# Reading a minibinder interface on a phage tail assembly chaperone, one mutation at a time

The surface this binder covers is mostly helical and largely hydrophobic. Greasy side chains form its floor, small residues such as glycine, serine and alanine leave shallow spots between them, and a few polar or acidic groups sit among them. The target is a phage tail assembly chaperone from Clostridium, and the chain shown may be one domain of it.

Target sequence: MTNALDLLLGNEELLQKPSKEFIVRRLSRGDVEFKLTLEAVTMNQFKHIQQMCTDKRGTVDAIGVQVMLLTYGVREFNNKLAENKDKLQDTFTKLGVANSEGLVQKVLLPGEISTIASEITDLSGFGG

The binder is a minibinder of 63 residues, and two of its helices, joined by a loop, face the target.

Starting binder sequence: MSEREREALKILKTVYKILKGYGLISDVEGMTESLLKALKEWGFDADEEDVRRFVEKMFRESR

Modelled complex:
């Protein structure tokens, strides 16, 4: 007898979030690729994005949504990961930004931000 | 179409996909407002009527 929970418990790798690599071509140098690790966002992260980017009138800050998707869904920019804490703080200081939201907007062009946000959206099971 | 306009269109399509996909905006007026504001904030010359027409087309196709 096999049901969905038995399948899940027998294959715990299914609990890993979808992820993929993304190369920012503009920032790559020869054989050295500017490689980002994109991951799906969690339901709690999505809820937080919605809360932070929707005002009392229901107007959505579309740039804010995309930037926050990158701060959660790009592993290298995610300030909530303990392994990133010292590296990101050093990077913020050297680039003169205050946080991951500032880092994203300083490093990436608008088209790059939108493309990466779309990839994270796809990984999260949205968009179609 | 210029390179600038082509990039604006790509951003417009991508941001629409994100906002619609997450269900954050479900009406033509709200979507047009948010997309237009995002394009302008990122330095694109955006015409409200063109953005509205795009949104209306996308909503019609997704019924």
């Amino acid at each position: 007898m096999t049901n969905a929970l038995d399948l899940l418990l027998g294959n715990e790798e299914l609990l890993q979030k979808p992820s993929k690599e993304f190369i920012v071509r503009r920032l790559s140098r020869g054989d050295v690729e500017f490689k980002l690790t994109l991951e799906a966002v969690t339901m709690n992260q999505f809820k937080h994005i919605q809360q932070m980017c929707t005002d009392k009138r229901g107007t959505v800050d579309a740039i804010g949504v995309q930037v926050m998707l990158l701060t959660y869904g790009v592993r290298e920019f995610n300030n909530k990961l303990a392994e990133n804490k010292d590296k990101l703080q050093d990077t913020f200081t050297k680039l003169g930004v205050a946080n991951s939201e500032g880092l994203v907007q300083k490093v990436l062009l608008p088209g790059e931000i939108s493309t990466i946000a779309s990839e994270i959206t796809d990984l999260s099971g949205f968009g179609g | 179409m210029s390179e600038r306009e082509r990039e604006a269109l790509k951003i417009l399509k991508t941001v629409y996909k994100i906002l619609k996909g997450y269900g954050l905006i479900s009406d033509v007026e709200g979507m047009t407002e948010s997309l237009l504001k995002a394009l302008k904030e990122w330095g694109f010359d955006a015409d409200e009527e063109d953005v509205r027409r795009f949104v209306e087309k996308m909503f019609r196709e997704s019924r």

In the starting model, helix 1 of the binder lies along the target's Pro110 to Asp122 stretch. Binder Ile11 meets target Pro110 and Gly111, Thr14 meets Ser114 and Ser118, and Ile18 rests against Gln66, Ala117 and Ser118. Binder Lys17 pairs its positive charge with target Asp122 and hydrogen-bonds to Ser118. Near the end of the helix, Tyr22 sits among target Phe46, Leu69, Thr121 and Phe126, with a hydrogen bond to Thr121. Binder Leu24 and Ile25, in the loop, cover target Val60, and Leu24 also reaches Phe46, Gln50 and Val65. On helix 2, binder Ser34 hydrogen-bonds to the backbone of target Val60, Ala38 and Glu41 touch Ile63, and Trp42 spans Ile63, Gln66, Pro110 and Ile113.

Every structure and every binding effect described here is computed; none has been measured.

Each candidate below is compared with the reference, meaning the best design so far. The starting design is the first reference.

## Methionine in place of Ile18

Q: Ile18 is in helix 1. Both side chains are hydrophobic, but methionine is unbranched and more flexible. Does the swap matter?

A: Yes, predicted affinity falls, and the reference stays as it is. Isoleucine touches target Gln66, Ala117 and Ser118. The model does not place the methionine version reliably, so there are no new contacts to compare. Since both residues are hydrophobic, the old contacts alone do not explain the loss.

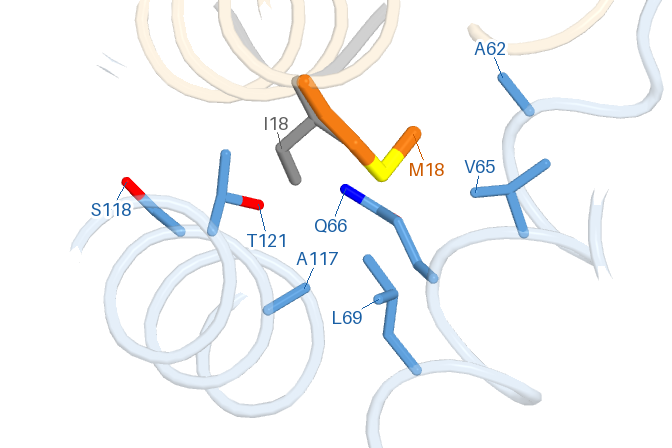
Methionine in place of Ile18, with the old side chain in gray, the new one in orange and target residues including Gln66, Ala117 and Ser118 in blue. Throughout, dashed lines are the polar contacts of just the one model drawn; some don't hold up in repeat predictions, and the text doesn't count them.

## Alanine in place of Ser34

Q: Ser34 is in helix 2. Alanine is nearly the same size but has no hydroxyl. Can the design spare that group?

A: The mutation is predicted to be deleterious, so Ser34 is kept. In the reference, the serine side chain hydrogen-bonds to the backbone of target Val60. Alanine cannot make that bond, which probably accounts for at least part of the loss, although the variant's own pose is uncertain.

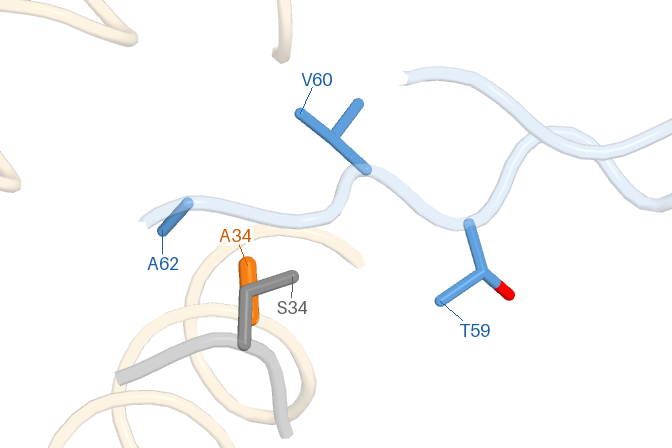
Alanine in place of Ser34, near target Thr59, Val60 and Ala62.

## Phenylalanine in place of Tyr22

Q: At Tyr22, near the end of helix 1, phenylalanine keeps the aromatic ring and drops the hydroxyl. What does that cost?

A: Almost nothing: the mutation is predicted to be neutral, and the reference is unchanged. The hydrogen bond to target Thr121 disappears, but the ring still lies against Phe46, Leu69, Thr121 and Phe126, and it now touches Val41 too. The likely reading is that hydrophobic contact matters more here than the hydroxyl.

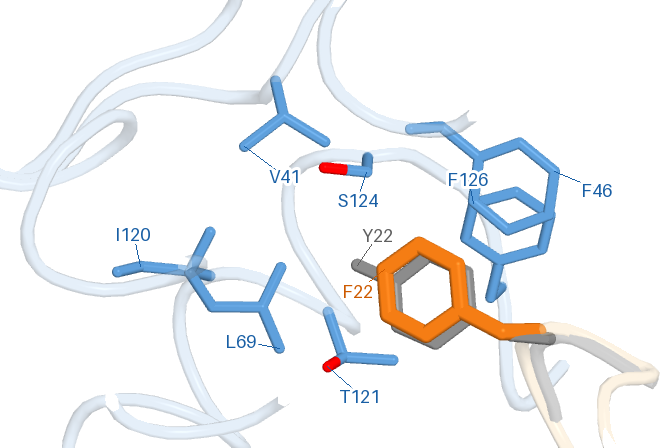
Phenylalanine in place of Tyr22, among target Val41, Phe46, Leu69, Thr121 and Phe126.

## Tyrosine in place of Glu41

Q: Glu41, in helix 2, carries a negative charge. Would a large, neutral aromatic residue do better?

A: It is predicted to be deleterious, and glutamate stays. The old side chain rests on target Ile63 but also sits near Asp61, which has the same charge. Removing that repulsion might have been expected to help. With no dependable pose for tyrosine, the contacts leave the result unexplained.

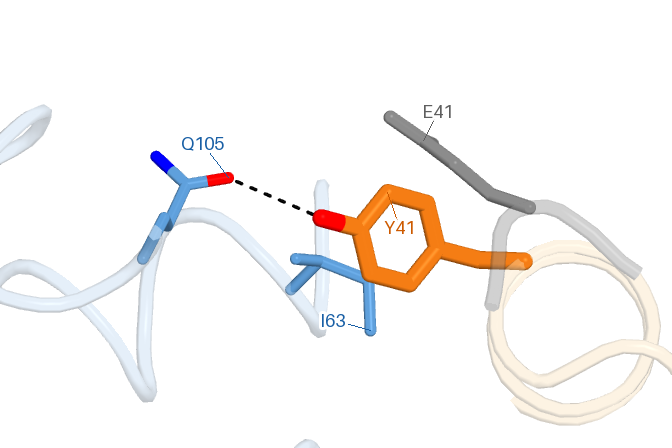
Tyrosine in place of Glu41, near target Ile63 and Gln105.

## Threonine in place of Ser2

Q: Ser2 lies in the loose stretch before helix 1. Threonine adds one methyl group and keeps the hydroxyl. Can so small a change register?

A: Here predicted affinity rises, and this candidate becomes the new reference. Neither serine nor threonine holds a steady contact with the target, so the interface offers no reason for the gain.

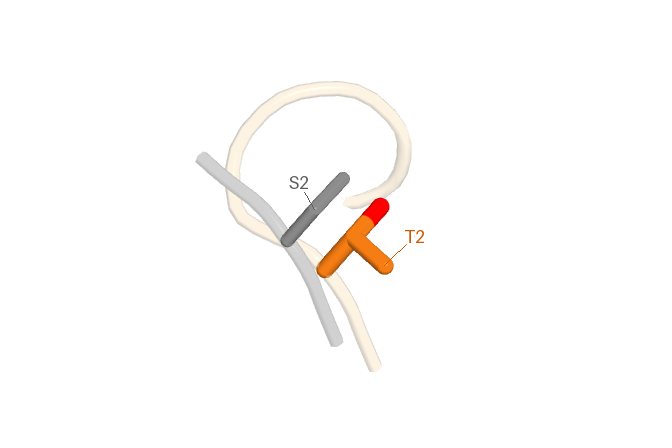
Threonine in place of Ser2, with no target residue close enough to be drawn.

## Glutamate in place of Lys37

Q: Lys37, in helix 2, is positively charged. What follows from reversing that charge?

A: Predicted affinity falls, and the reference keeps its lysine. Lysine only grazes target Thr59, and glutamate has no steady contact at all. The lost touch is slight, so the reversed charge may matter more, but the contacts do not settle it.

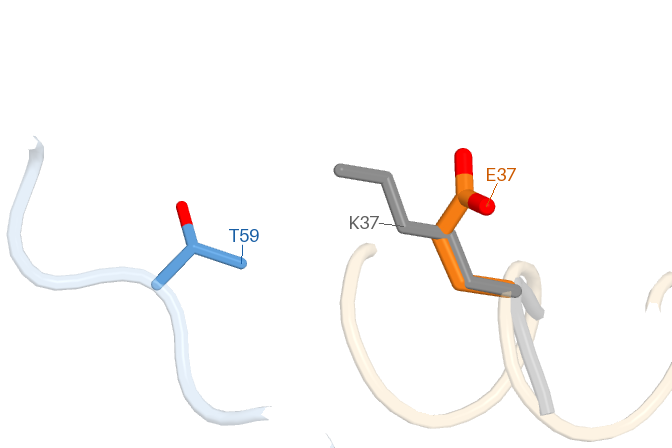
Glutamate in place of Lys37, near target Thr59.

## Aspartate in place of Glu41

Q: Back at position 41, aspartate keeps the negative charge on a side chain one carbon shorter. Is that close enough?

A: Far from it: predicted affinity falls by a large margin, and Glu41 remains. Glutamate's contact is with target Ile63, and the aspartate variant has no reliable pose. The shorter chain may reach Ile63 less well. Tyrosine, which is bigger, also loses here, so neither replacement size suits the position.

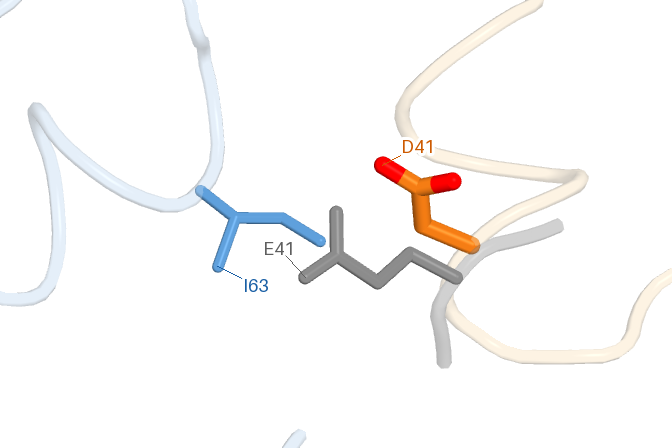
Aspartate in place of Glu41, near target Ile63.

## Arginine in place of Tyr22

Q: Arginine is long enough to cover much of the area that Tyr22 covers, but it brings a positive charge. Does length make up for charge?

A: It does not. The mutation is predicted to be strongly deleterious, and the reference is retained. Tyr22 sits among target Phe46, Leu69, Thr121 and Phe126, and the arginine version is not placed with confidence. A likely cause is the cost of burying a charge among hydrophobic side chains, a cost that phenylalanine did not carry.

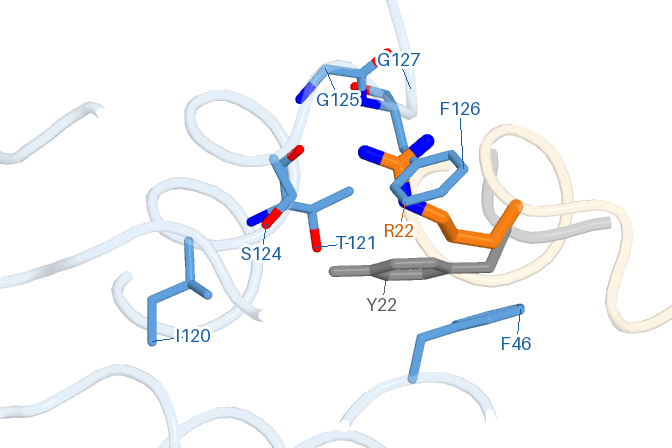
Arginine in place of Tyr22, laid onto the earlier design's pose, near target Phe46, Thr121 and Phe126.

## Asparagine in place of Thr14

Q: Thr14 is in the middle of helix 1, facing a part of the target rich in small polar residues. What might an amide do there?

A: Predicted affinity rises by a large margin, and asparagine is carried forward in a new reference. Threonine only touches target Ser114. Asparagine hydrogen-bonds to Ser114 and also rests on Ser118, while neighboring Ile11 gains contact with Ser114. The polar amide probably suits these serines better than threonine does.

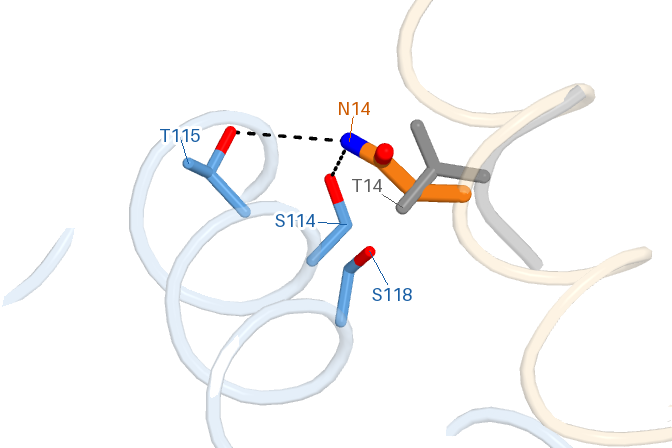
Asparagine in place of Thr14, near target Ser114, Thr115 and Ser118.

## Arginine in place of Trp42

Q: Trp42, in helix 2, is the binder's largest interface side chain. Can arginine, also large but charged, stand in for it?

A: The prediction is strongly deleterious, so tryptophan stays. It covers target Ile63, Gln66, Pro110 and Ile113, a mostly hydrophobic patch. The arginine version has no trustworthy pose. Replacing a broad aromatic surface with a charged group likely gives up much of that coverage.

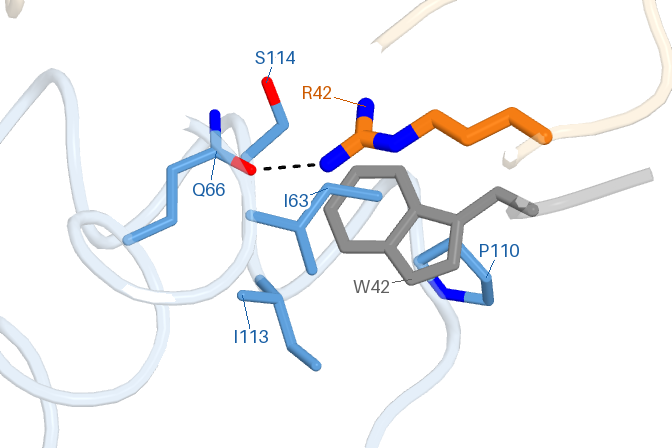
Arginine in place of Trp42, near target Ile63, Gln66, Pro110 and Ile113.

## Proline in place of Glu3, methionine in place of Tyr22, alanine in place of Gly30

Q: Three mutations arrive together: one at the start of helix 1, one near its end and one in helix 2. What is their joint effect?

A: Together they are predicted to be beneficial, and all three enter the new reference. Positions 3 and 30 have no steady target contact before or after. Methionine keeps tyrosine's contacts with target Phe46, Leu69, Thr121 and Phe126 and adds Val65. Elsewhere, Lys10 gains Gly111, Ile18 gains Thr121 and Leu19 gains Val65, while Lys17 loses its hydrogen bond to Ser118. The wider hydrophobic contact may help, but the gain cannot be assigned to any one mutation.

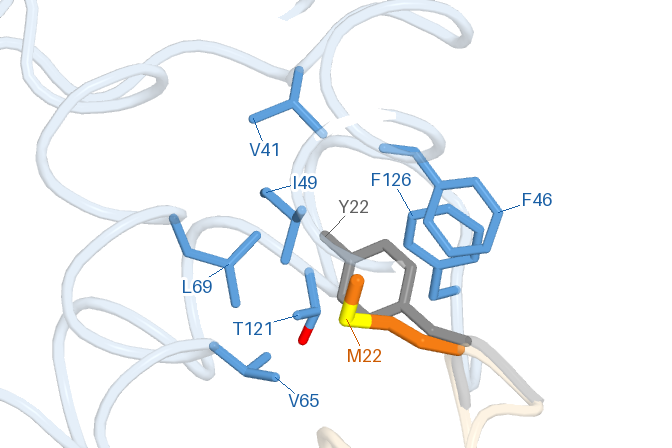
Methionine in place of Tyr22, among target Phe46, Val65, Leu69, Thr121 and Phe126.

## Tryptophan in place of Ile11

Q: Ile11 is in the first half of helix 1. Tryptophan offers far more hydrophobic surface. Is bigger better?

A: No, predicted affinity falls by a large margin, and isoleucine stays. It touches target Pro110, Gly111 and Ser114; tryptophan leaves all three for Ile63. Asn14 also loses its hydrogen bond to Thr115 and its contact with Ser118, and Lys10 leaves Gly111. New contacts from Lys17, Glu33 and Ser34 do not offset this. Tryptophan is probably too large for this spot.

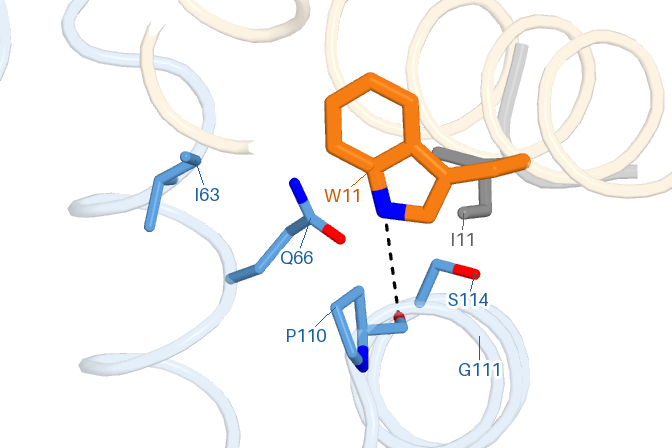
Tryptophan in place of Ile11, near target Ile63, Pro110, Gly111 and Ser114.

## Proline in place of Asn14

Q: Position 14 now holds asparagine. What does the design lose if proline takes over?

A: A great deal: the mutation is predicted to be strongly deleterious, and the reference stands. Asparagine hydrogen-bonds to target Ser114 and Thr115 and rests on Ser114 and Ser118. Proline keeps only the touch on Ser114. Ile11 also loses Pro110 and Gly111, and Lys10 loses Gly111. Proline's side chain has no polar group to replace the amide, which fits the loss.

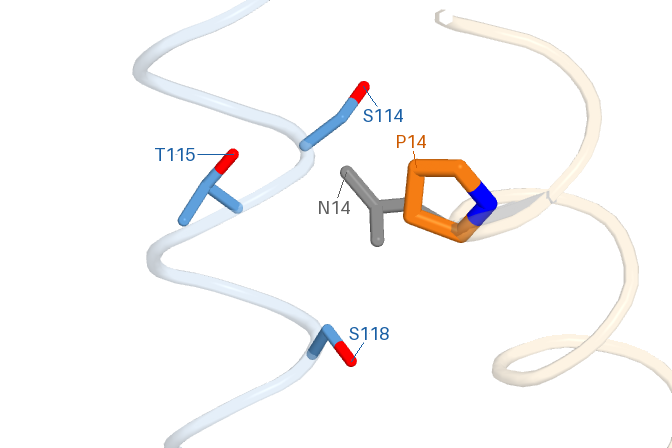
Proline in place of Asn14, near target Ser114, Thr115 and Ser118.

## Glutamine in place of Met22

Q: Glutamine is about as long as methionine but ends in a polar amide. How does that suit position 22?

A: Predicted affinity falls, and methionine is kept. Glutamine gains a hydrogen bond to target Thr121 and still touches Phe46 and Phe126, but it gives up Val65 and Leu69. Contacts made by Ile18, Leu19 and Leu24 thin out as well, though Lys17 regains its hydrogen bond to Ser118. A polar group is probably a poor exchange for hydrophobic contact here.

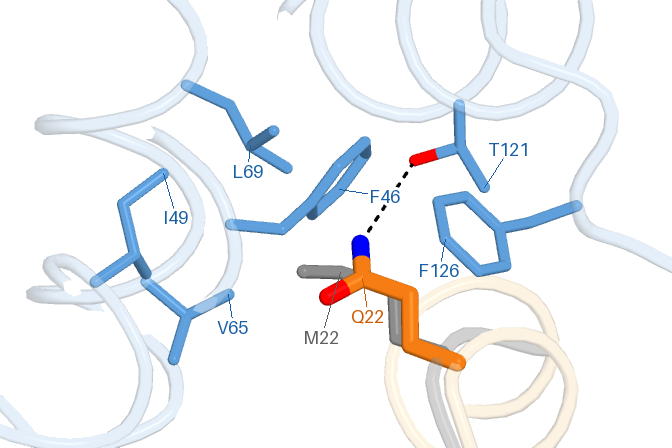
Glutamine in place of Met22, near target Phe46, Val65, Leu69, Thr121 and Phe126.

## Glutamate in place of Val15, arginine in place of Leu19, valine in place of Glu33

Q: Two hydrophobic residues of helix 1 become charged, while a charged residue of helix 2 becomes hydrophobic. Does the trade balance?

A: It is predicted to be strongly deleterious, and none of the three is adopted. In the reference, Leu19 rests on target Val65, Val15 lightly touches Ala62, Gln66 and Ser114, and Glu33 grazes Thr59. The variant's pose is unreliable. Placing two charges at hydrophobic positions is a plausible cause, but the mutations are not separated.

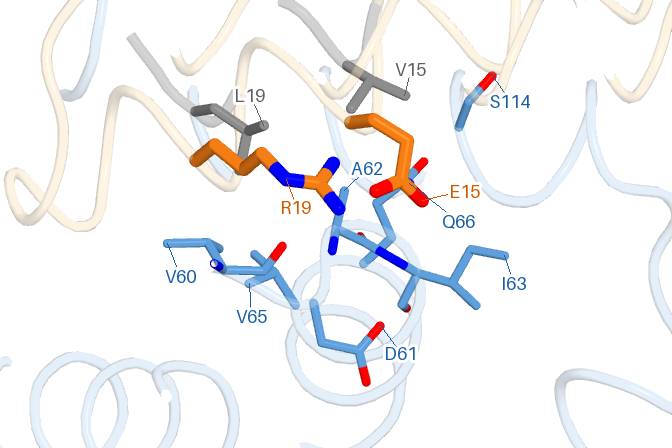
Arginine in place of Leu19 and glutamate in place of Val15, laid onto the earlier design's pose, near target Ala62, Val65, Gln66 and Ser114.

## Glutamate in place of Pro3, threonine in place of Asn14, tyrosine in place of Met22

Q: This candidate returns three positions to their starting residues. How much does that undo?

A: Predicted affinity falls by a large margin, so the reference keeps proline, asparagine and methionine. Threonine still touches target Ser114 and Ser118 but lacks asparagine's hydrogen bonds to Ser114 and Thr115. Tyrosine keeps Phe46, Thr121 and Phe126 but loses Val65 and Leu69. Position 3 touches nothing either way. The lost hydrogen bonds may contribute, though the three effects cannot be divided.

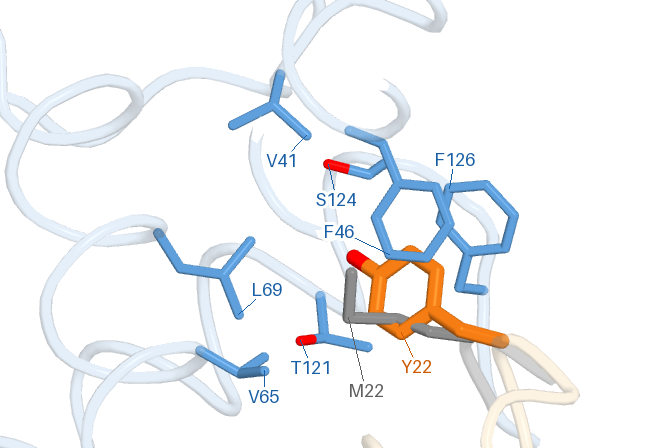
Tyrosine in place of Met22, near target Phe46, Val65, Leu69, Thr121 and Phe126.

## Aspartate in place of Met22, tyrosine in place of Ser34, glutamate in place of Ala38

Q: One mutation falls near the end of helix 1 and two in helix 2, adding two negative charges and one bulky ring. Can the interface absorb them?

A: The combination is predicted to be strongly deleterious and is set aside. In the reference, Met22 sits in its hydrophobic pocket, Ser34 hydrogen-bonds to the backbone of target Val60, and Ala38 touches Ile63. No reliable pose shows what replaces these contacts. Charge beside hydrophobic residues is a likely problem, but no single mutation can be blamed.

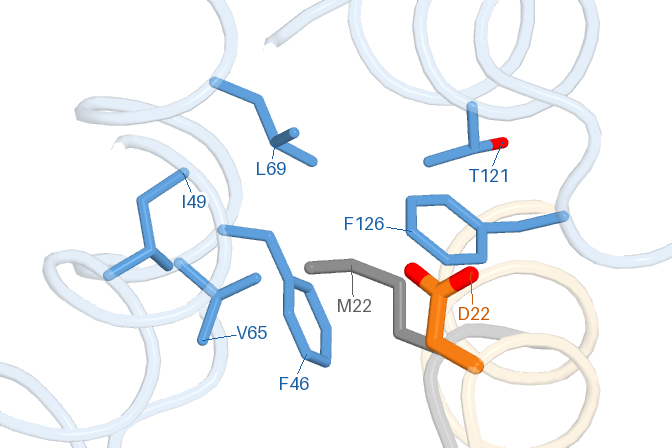
Aspartate in place of Met22, laid onto the earlier design's pose, near target Phe46, Val65, Leu69, Thr121 and Phe126.

## Aspartate in place of Glu7, glutamate in place of Lys10, phenylalanine in place of Met22

Q: Three helix 1 positions change: one acid is shortened, one charge is reversed and one hydrophobic residue is exchanged for another. What is the sum?

A: Predicted affinity falls, and the reference is unchanged. Positions 7 and 10 both lose their contact with target Gly111, which was only slight for Glu7. Phenylalanine gains Val41 but loses Val65, and Ile18 and Leu19 each lose a contact. Lys17 gains contacts with Ser118 and Gly127, which evidently do not compensate. The contacts do not show which mutation costs most.

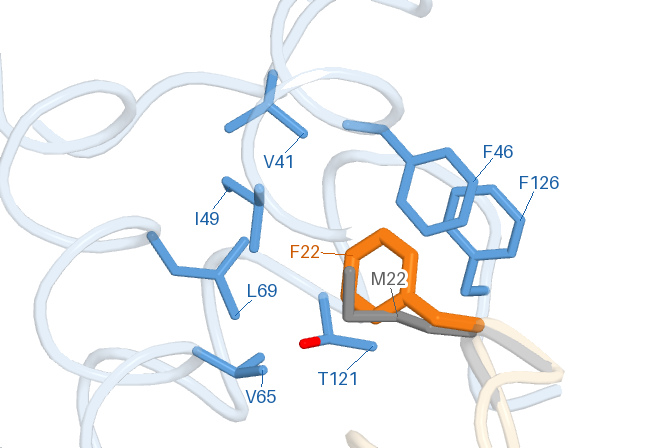
Phenylalanine in place of Met22, near target Val41, Phe46, Val65, Leu69, Thr121 and Phe126.

## Serine in place of Glu33

Q: Glu33 is near the start of helix 2. Does its charge or its length matter?

A: Apparently neither does: the mutation is predicted to be neutral, and glutamate stays in the reference. Glu33 only grazes target Thr59, and serine has no steady contact. Losing so slight a touch would be expected to change little.

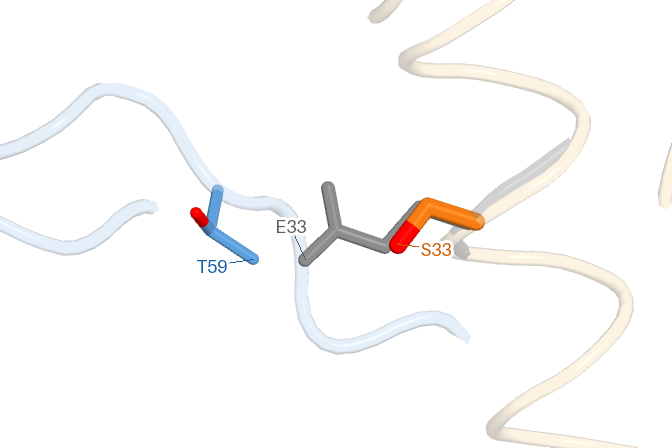
Serine in place of Glu33, near target Thr59.

## The best design

The best design overall is the reference set by the triple mutation at positions 3, 22 and 30. Relative to the start, it carries threonine at 2, proline at 3, asparagine at 14, methionine at 22 and alanine at 30. Its predicted affinity is far above that of the starting design, and its interface is modelled with confidence.

Final binder sequence: MTPREREALKILKNVYKILKGMGLISDVEAMTESLLKALKEWGFDADEEDVRRFVEKMFRESR

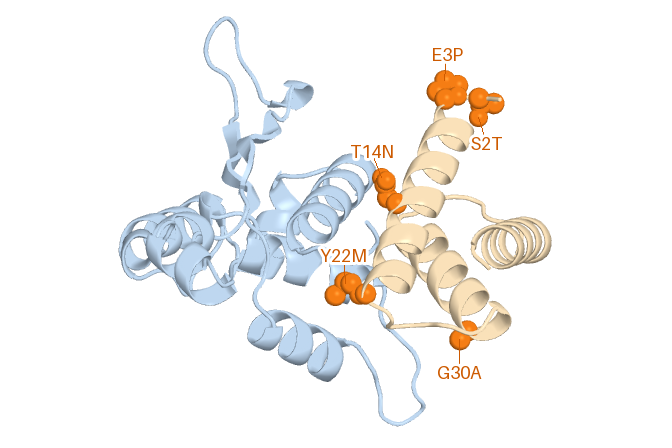
The whole final complex, with the target in pale blue, the binder in pale orange and the side chains that differ from the start as orange spheres.

## What this target wants from a binder

The predictions favor a binder whose two helices keep a hydrophobic core against the target, with a few well-placed polar groups.

Position 22 faces target Phe46, Leu69, Thr121 and Phe126, and it calls for an uncharged, mainly hydrophobic side chain. Tyrosine and phenylalanine score alike in the starting design, arginine is much worse, and glutamine is worse than methionine. Methionine is in the best design, but it arrived with two other mutations, so its own advantage is unproven.

Position 14 has the clearest polar preference. Asparagine, tested alone, brings a large predicted gain beside target Ser114, Thr115 and Ser118, and proline forfeits it.

Positions 11 and 18 favor isoleucine over the one alternative tried alone at each: tryptophan at 11 and methionine at 18. Position 42 favors a broad aromatic residue over arginine across target Ile63, Pro110 and Ile113. Position 34 favors a serine that can reach the backbone of target Val60. Position 41 favors glutamate over both aspartate and tyrosine, for reasons only partly clear.

Leu19 and Ala38 also touch hydrophobic target residues. Charged replacements there appear only in losing combinations, so caution is sensible but the evidence is indirect. Lys17, Leu24 and Ile25 make contacts that were never tested by mutation.

The main thing to avoid is charge where the binder meets hydrophobic target residues, along with extra bulk at position 11. At the rim, position 33 tolerates serine, while position 37 prefers lysine to glutamate. The gain from threonine at position 2 is a reminder that a predicted improvement can come without any visible contact to explain it.